# An antibody Fv against Cox17

The starting design is an antibody Fv set against a largely helical patch of cytochrome c oxidase assembly protein subunit 17 (Cox17). Every structure and every effect on binding described here is a computed prediction, not a measurement.

Target: MGSSLTTPLNITDESKTSAKKKKICCVCLDTKKLRDECIVNLGEQKCKKYIDDHNQCLRNEGFDIK

Starting design: VH: QVQLQESGPGLVKPSETLSLTCTVSGGSISGIYQAWGWIRQPPGKGLEWIGSILHTGISFYNPSLKSRVTISVDTSKNQFSLKMNSMTAADTAVYYCARQELFEIGSGGSSTTVAFDYWGQGTLVTVSS VL: QSALTQPPSVSGAPGQRVAISCTGSSANIEDLENVHWYQQLPRTAPKLLIYGNSYRPSGVPDRFSGSQSGTSASLVITGLQPEDEADYFCQSFDISLSADVFGTGTKVTVL

Predicted structure:
């Protein structure tokens, strides 16, 4: 539950084939919100956990995130 | 002008749960650029950060305490709270609530830092059989 | 657990200079404007004295100054006054722990 990950679970072939067309702006919205709220209030340095959580969600969605 | 006041029991039995509330007055807990923290100090010893919370509910915990600590916020009451499970004698301390404020620093405000600028007076919590 | 080390005590006569060290690591002091100092008078709550290594909040006298070099920070009190007798704690954010950490504390005694 927690952050709403929109990562496909590979339930169907159509779901799997469309996953790479998702835009970065439109996935991982729950982790993005948490990251953005943390950074606005505390600055980037204190928000490493939430930045890392969002980046991991993006990696799970197939984006190349360092 | 902002004032913080801790409230809760001063005596807790071993293995029970500590529950403390911090009431904020003279300002809103819902302000931007702020977080709300709990810090403790065993008698005659140093300060230990327990955790902090944003008015949005986003929380941060000391890794050494995270498994037994929950911090929550109630914006309608202008309060935030601490629950700490499984109390032992080692948890006897003065418990402070405090505001963390985001400060601009550097040339033209090019950088930021966060420090505890307002503290409550503290409440002694003793863990004893 | 302690993350920042301070001497247990320092002392000086009125009018003199004392310095308090705060030693940490690259994860919590080095290359960050991240060290804060708090004054705790006997039986009172801590009070913010210095933030961001060297900045003074309104109302803090300029005889209090802070600096940082490498993995260490320093609080200097010049023109030491009897009311400066207190405990002093440094504090920073440790990036590797994602945690606020306090120093071990230093008692300043005015002779």
């Amino acid at each position: 539950m927690g952050s709403s990950l929109t990562t496909p679970l590979n339930i169907t072939d159509e779901s799997k084939t469309s996953a790479k067309k998702k835009k970065i702006c439109c996935v991982c919205l729950d982790t993005k919100k948490l990251r953005d709220e943390c950074i606005v209030n505390l600055g980037e340095q204190k928000c490493k956990k939430y930045i890392d959580d969002h980046n991991q969600c993006l990696r799970n969605e197939g984006f190349d995130i360092k | 002008q902002v004032q913080l006041q801790e409230s809760g029991p001063g005596l807790v039995k071993p293995s029970e749960t500590l529950s403390l509330t911090c009431t904020v007055s003279g300002g809103s807990i819902s302000g931007i650029y702020q977080a709300w923290g709990w810090i403790r100090q065993p008698p005659g010893k140093g300060l230990e950060w327990i955790g902090s919370i944003l008015h949005t509910g986003i929380s941060f915990y000391n890794p050494s305490l995270k498994s037994r600590v929950t911090i929550s916020v109630d914006t309608s009451k202008n309060q935030f709270s601490l629950k700490m499970n499984s109390m032992t004698a080692a948890d006897t301390a003065v418990y402070y609530c405090a505001r963390q404020e985001l400060f601009e620093i550097g040339s033209g405000g090019s950088s930021t830092t966060v420090a505890f600028d307002y503290w409550g007076q503290g409440t002694l919590v003793t863990v004893s059989s | 657990q302690s993350a920042l080390t301070q001497p247990p005590s320092v002392s000086g006569a009125p009018g003199q200079r004392v310095a308090i060290s705060c030693t940490g690591s690259s994860a919590n002091i080095e290359d960050l404007e991240n060290v804060h100092w708090y004054q705790q008078l006997p039986r009172t709550a801590p009070k913010l004295l210095i933030y961001g290594n060297s900045y003074r909040p309104s109302g803090v006298p300029d005889r209090f100054s802070g600096s940082q070099s490498g993995t260490s920070a320093s609080l200097v009190i010049t023109g030491l006054q009897p009311e400066d007798e207190a405990d002093y704690f440094c504090q920073s954010f440790d990036i590797s722990l994602s945690a606020d950490v306090f120093g071990t504390g230093t008692k300043v005694t005015v002779l």

Numbering runs sequentially along each chain and follows no antibody scheme. In CDR-H1, heavy-chain Ile32 and Tyr33 rest on target Val40. In CDR-H2, heavy-chain Leu54, Ile58 and Phe60 together cover target Leu34, Glu37, Cys38, Asn41, Leu42 and Tyr50, while heavy-chain Thr56 and Ser59 hydrogen-bond to target Glu37 and Tyr50, respectively. CDR-H3 reaches target Leu42 through heavy-chain Leu102 and Val114. In CDR-L3, light-chain Phe93 lies against target Gln45 and Lys46, and light-chain Asp100 forms a salt bridge with that lysine.

## CDR-H1 and the light-chain flank

The first variant is heavy-chain Ile32Val/light-chain Phe93Tyr, replacing residues that touch target Val40 and target Gln45 and Lys46, respectively. With these substitutions, the complex is predicted to stay about as stable as before, so the starting design remains the current lead. The valine only grazes target Val40 and Asn41, while the tyrosine keeps the phenylalanine's partners. Both changes may be neutral, or they may offset each other.

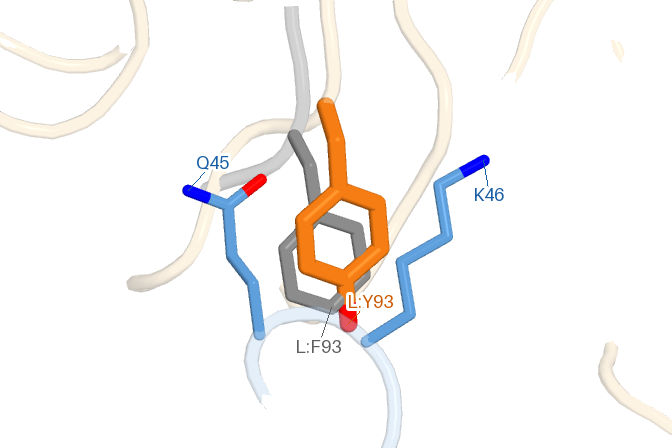
Light-chain Phe93Tyr beside target Gln45 and Lys46, with the old side chain gray, the new one orange and target residues blue. Throughout, dashed lines are the polar contacts of just the one model drawn; the text counts only contacts that most of the models share.

Heavy-chain Tyr33Val/Gln34Ser shortens adjacent CDR-H1 residues. The tyrosine covers target Val40 and makes a backbone hydrogen bond to target Asn41, which the glutamine brushes. Given this pair, the binder is expected to bind worse. No reliable pose emerges, but smaller side chains may support the loop less well against the helix.

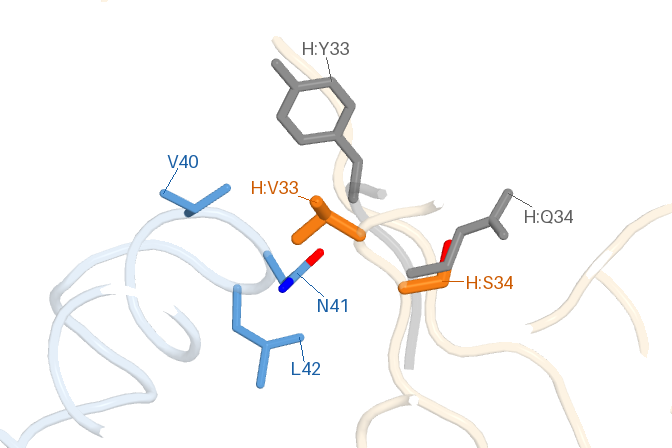
Heavy-chain Tyr33Val/Gln34Ser, overlaid on the earlier pose, near target Val40, Asn41 and Leu42.

Heavy-chain Tyr33Ala/light-chain Ser98Arg removes the same ring from target Val40 and adds charge at a CDR-L3 position with no steady target contact. Predicted binding after these substitutions is weaker, and the new contacts are uncertain. Lost bulk at heavy-chain position 33 is again plausible, though the added arginine could also contribute.

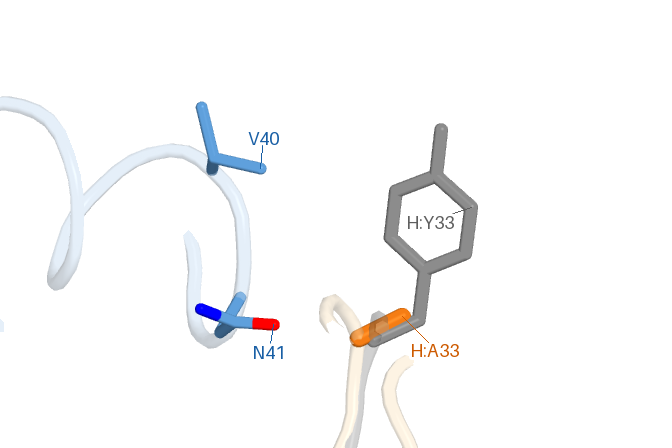
Heavy-chain Tyr33Ala, overlaid on the earlier pose, near target Val40 and Asn41.

Heavy-chain Ile32Gly/light-chain Ile29Asp strips away another side chain resting on target Val40 and changes a CDR-L1 residue that makes no lasting contact. With both present, the binder's hold is predicted to loosen. The Fv cannot be placed reliably. Glycine probably sacrifices packing and loop rigidity, while aspartate may disturb the fold of its own loop.

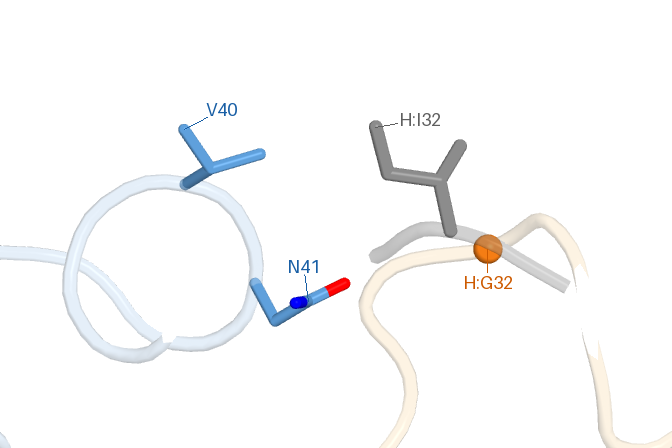
Heavy-chain Ile32Gly, overlaid on the earlier pose, near target Val40 and Asn41.

## CDR-H2 and the helix face

Heavy-chain Leu54Ala, made alone, trims a side chain seated against target Asn41 and Leu42. Owing to this substitution, the modelled complex weakens. Its geometry is unresolved, but a methyl group probably cannot fill the space that leucine occupies.

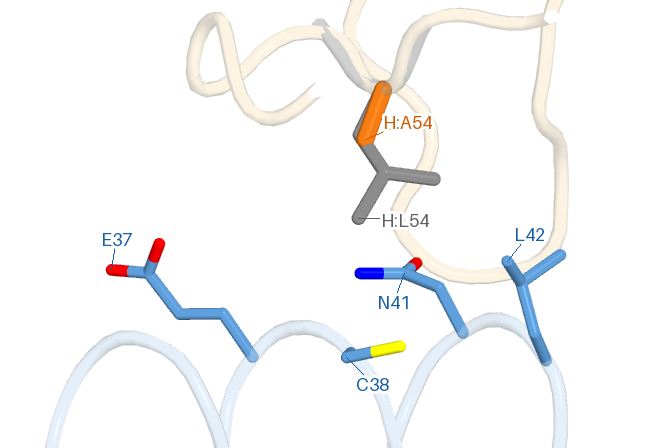
Heavy-chain Leu54Ala, overlaid on the earlier pose, near target Glu37, Cys38, Asn41 and Leu42.

Heavy-chain Leu54Asn/light-chain Leu32Trp makes that same contact polar and enlarges a CDR-L1 residue that skims target Gln45. If the binder is given both, it is expected to bind worse. There is no dependable pose to separate the possible costs of burying an amide and accommodating a bulky indole.

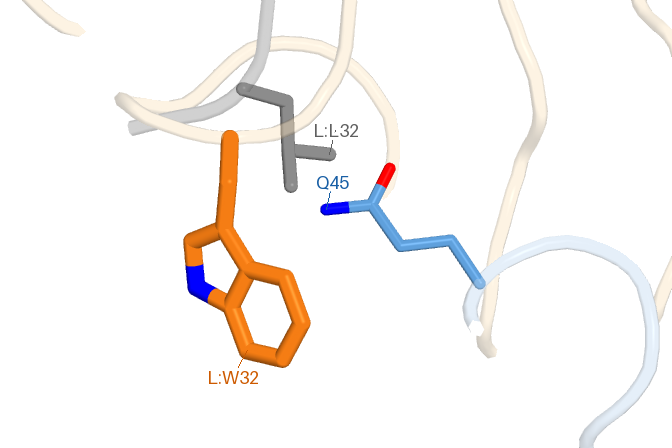
Light-chain Leu32Trp, overlaid on the earlier pose, near target Gln45.

Heavy-chain Tyr33Phe/Ile58Val takes the hydroxyl from the ring on target Val40 and shortens the CDR-H2 residue touching target Leu34, Glu37 and Tyr50. Computed binding after this pair is weaker, with no clear placement. Valine may reach too little of that surface, or the hydroxyl may matter in a way the starting contacts do not reveal.

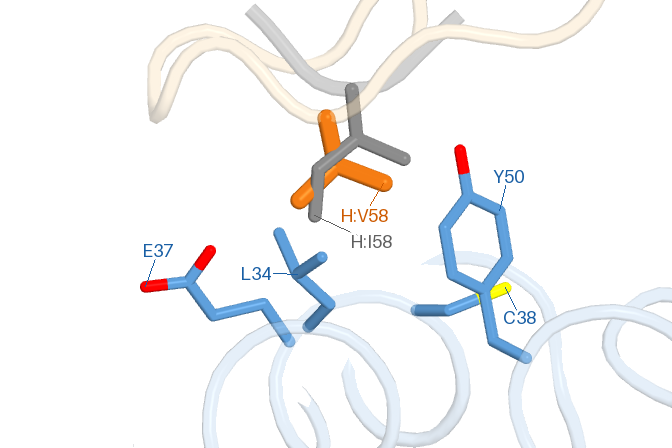
Heavy-chain Ile58Val beside target Leu34, Glu37, Cys38 and Tyr50.

## CDR-H3 and its neighbouring loops

Heavy-chain Leu102Phe/light-chain Phe93Met replaces the CDR-H3 leucine on target Leu42 and the CDR-L3 ring on target Gln45 and Lys46. Provided both are present, the hold is predicted to loosen. The contacts are unresolved, but the new ring may fit poorly, and flexible methionine may be an inadequate substitute for a flat aromatic face.

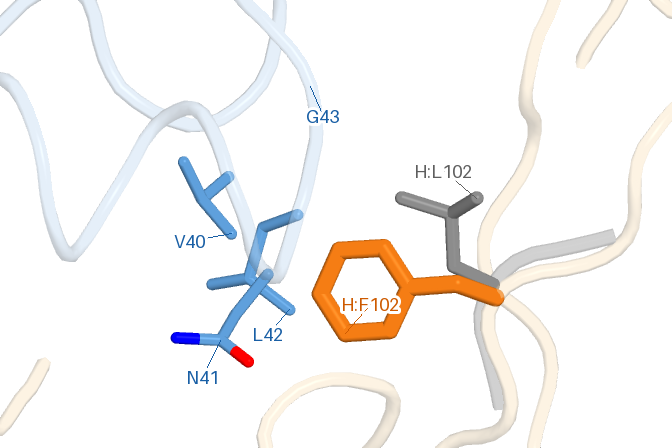
Heavy-chain Leu102Phe, overlaid on the earlier pose, near target Val40, Asn41, Leu42 and Gly43.

Heavy-chain Ile58Asp/light-chain Leu32Val puts an acid where isoleucine meets target Leu34, Glu37 and Tyr50, and shortens the leucine near target Gln45. Owing to these changes, the complex is predicted to weaken. No trustworthy pose results. Aspartate would give up nonpolar packing and could repel target Glu37, although its effect is not isolated.

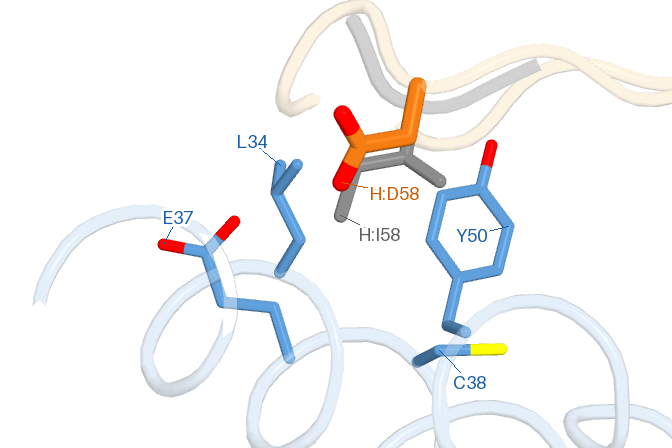
Heavy-chain Ile58Asp, overlaid on the earlier pose, near target Leu34, Glu37, Cys38 and Tyr50.

Heavy-chain Gln100Trp changes a CDR-H3 residue that only just reaches target Lys46. Given this substitution, the binder is expected to bind worse. Its placement becomes uncertain, perhaps because the indole is too large for the space near target Leu42 and Lys46.

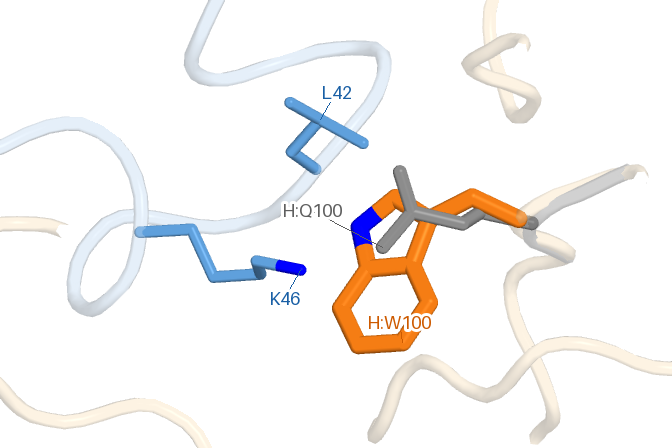
Heavy-chain Gln100Trp, overlaid on the earlier pose, near target Leu42 and Lys46.

Heavy-chain Leu102Ile/light-chain Phe93Leu moves the branch point of the side chain on target Leu42 and removes the ring beside target Gln45 and Lys46. Predicted binding afterwards is weaker, and the pose is unsettled. Both residues remain hydrophobic, which suggests that shape matters at one or both sites.

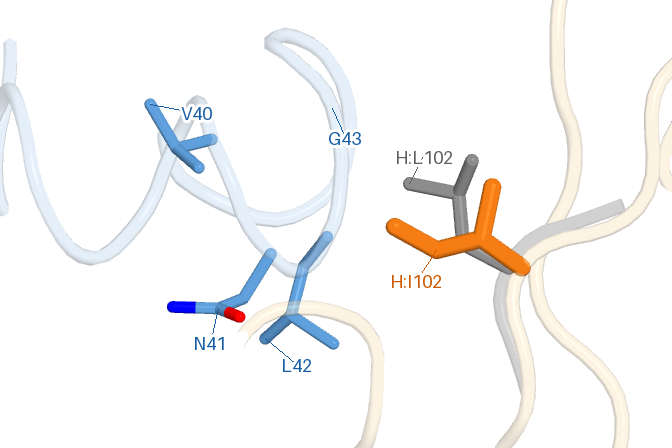
Heavy-chain Leu102Ile, overlaid on the earlier pose, near target Val40, Asn41, Leu42 and Gly43.

Heavy-chain Leu54Ile/Gln100Glu reshapes the residue against target Asn41 and Leu42 and charges the one grazing target Lys46. Provided this pair is present, the hold is predicted to tighten, and the variant replaces the starting design as the current lead. The isoleucine keeps the leucine's partners, the glutamate forms a salt bridge with target Lys46, and heavy-chain Ala35 now meets target Leu42. Charge pairing without added bulk is a likely explanation, but the substitutions are not tested separately.

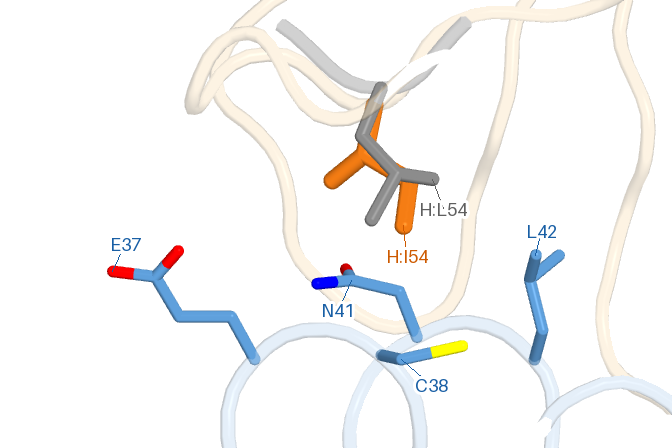
Heavy-chain Leu54Ile beside target Glu37, Cys38, Asn41 and Leu42.

## The loops around target Asn41 and Lys46

On this lead, light-chain Ile95Leu/Asp100Val alters a CDR-L3 residue brushing target Gln45 and Lys48 and replaces the acid paired with target Lys46. Owing to these substitutions, the modelled complex weakens sharply. No reliable pose remains. Valine cannot form a salt bridge, making that loss the likelier cause.

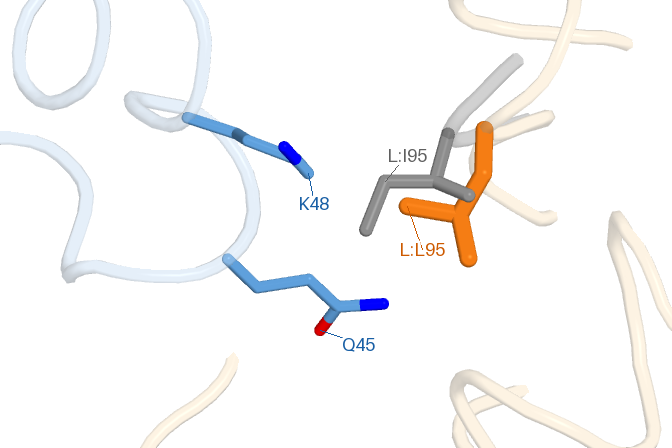
Light-chain Ile95Leu, overlaid on the earlier pose, near target Gln45 and Lys48.

Heavy-chain Ile54His places an imidazole where isoleucine sits against target Asn41 and Leu42. If the binder is given this substitution, it is expected to bind far worse. The contacts cannot be assigned, but together with the alanine and asparagine variants, this suggests that the site needs a sizeable aliphatic side chain.

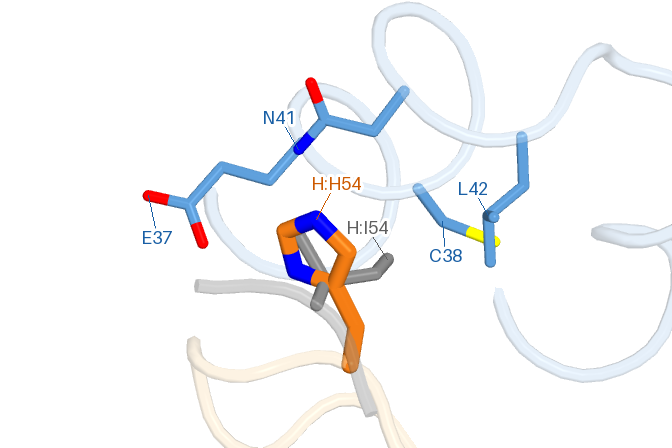
Heavy-chain Ile54His beside target Glu37, Cys38, Asn41 and Leu42.

Light-chain Phe93Tyr now returns alone. In the current lead, the phenylalanine rests only on target Lys46. Predicted binding after the substitution is stronger, and this variant becomes the current lead. The tyrosine touches both target Gln45 and Lys46, and heavy-chain Gln34 gains a backbone hydrogen bond to target Asn41. A hydroxyl-bearing ring may suit this polar edge. Its earlier lack of benefit could reflect either the accompanying heavy-chain Ile32Val or the different background.

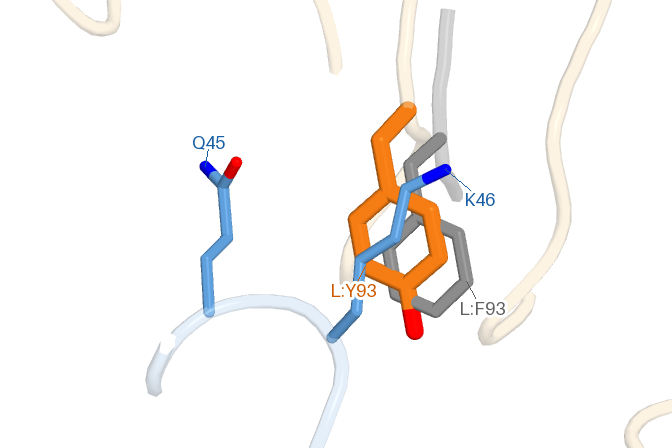
Light-chain Phe93Tyr beside target Gln45 and Lys46.

Heavy-chain Ile32Met/light-chain Asn34Ser changes the isoleucine on target Val40 and a CDR-L1 residue in glancing contact with target Gln45. With both present, the predicted hold stays about the same, and neither is carried forward. Methionine still covers target Val40, while serine has no steady partner. The former site seems to accept different nonpolar shapes, and the latter contact appears dispensable.

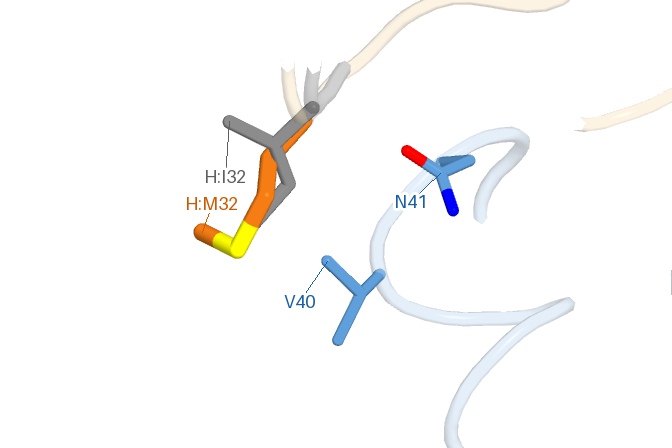
Heavy-chain Ile32Met beside target Val40 and Asn41.

Heavy-chain Tyr33Arg/Val114Pro replaces the tyrosine at target Val40 and Asn41 and the CDR-H3 valine against target Leu42 and Lys46. Owing to this pair, the complex is predicted to strengthen, and the variant becomes the current lead. Arginine keeps the backbone hydrogen bond to target Asn41 without covering Val40, and proline retains only target Lys46. Meanwhile, heavy-chain Glu100 gains packing against target Leu42, and heavy-chain Leu102 against target Asn41 and Gly43. Proline may hold CDR-H3 in a closer-fitting shape, though neither substitution can be credited alone.

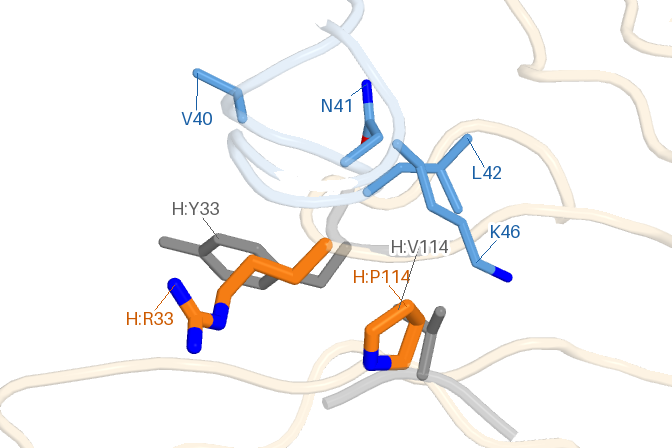
Heavy-chain Tyr33Arg/Val114Pro beside target Val40, Asn41, Leu42 and Lys46.

## The whole interface

The best design overall carries heavy-chain Tyr33Arg/Leu54Ile/Gln100Glu/Val114Pro and light-chain Phe93Tyr. It is predicted to bind far better than the start, with moderate confidence in the modelled interface.

Final design: VH: QVQLQESGPGLVKPSETLSLTCTVSGGSISGIRQAWGWIRQPPGKGLEWIGSIIHTGISFYNPSLKSRVTISVDTSKNQFSLKMNSMTAADTAVYYCAREELFEIGSGGSSTTPAFDYWGQGTLVTVSS VL: QSALTQPPSVSGAPGQRVAISCTGSSANIEDLENVHWYQQLPRTAPKLLIYGNSYRPSGVPDRFSGSQSGTSASLVITGLQPEDEADYFCQSYDISLSADVFGTGTKVTVL

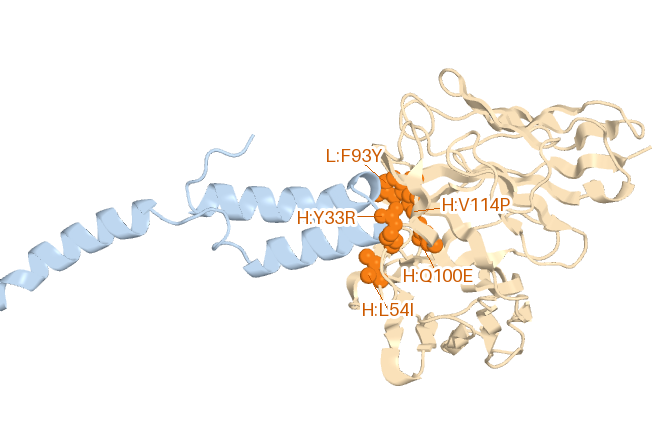
The final complex, with the target pale blue, the binder pale orange and side chains that differ from the start as orange spheres.

The predictions favor close nonpolar packing around target Leu42 and Tyr50. That means a branched aliphatic residue at heavy-chain position 54, with heavy-chain Ile58 and Leu102 retained alongside Phe60, which is never varied. Around target Lys46, they favor acids at both heavy-chain and light-chain position 100, tyrosine at light-chain position 93 and, in combination with heavy-chain Arg33, proline at heavy-chain position 114.

Along target Val40 and Asn41, they favor a nonpolar side chain at heavy-chain position 32 and backbone hydrogen bonds from CDR-H1. Heavy-chain position 33 need not be aromatic, although variants carrying alanine, valine or phenylalanine there all fare worse.

The clearest things to avoid are alanine or histidine at heavy-chain position 54 and tryptophan at heavy-chain position 100. With less certainty, the paired variants also argue against glycine facing target Val40, an acid beside target Glu37, and loss of the light-chain ring or acid that meets target Lys46.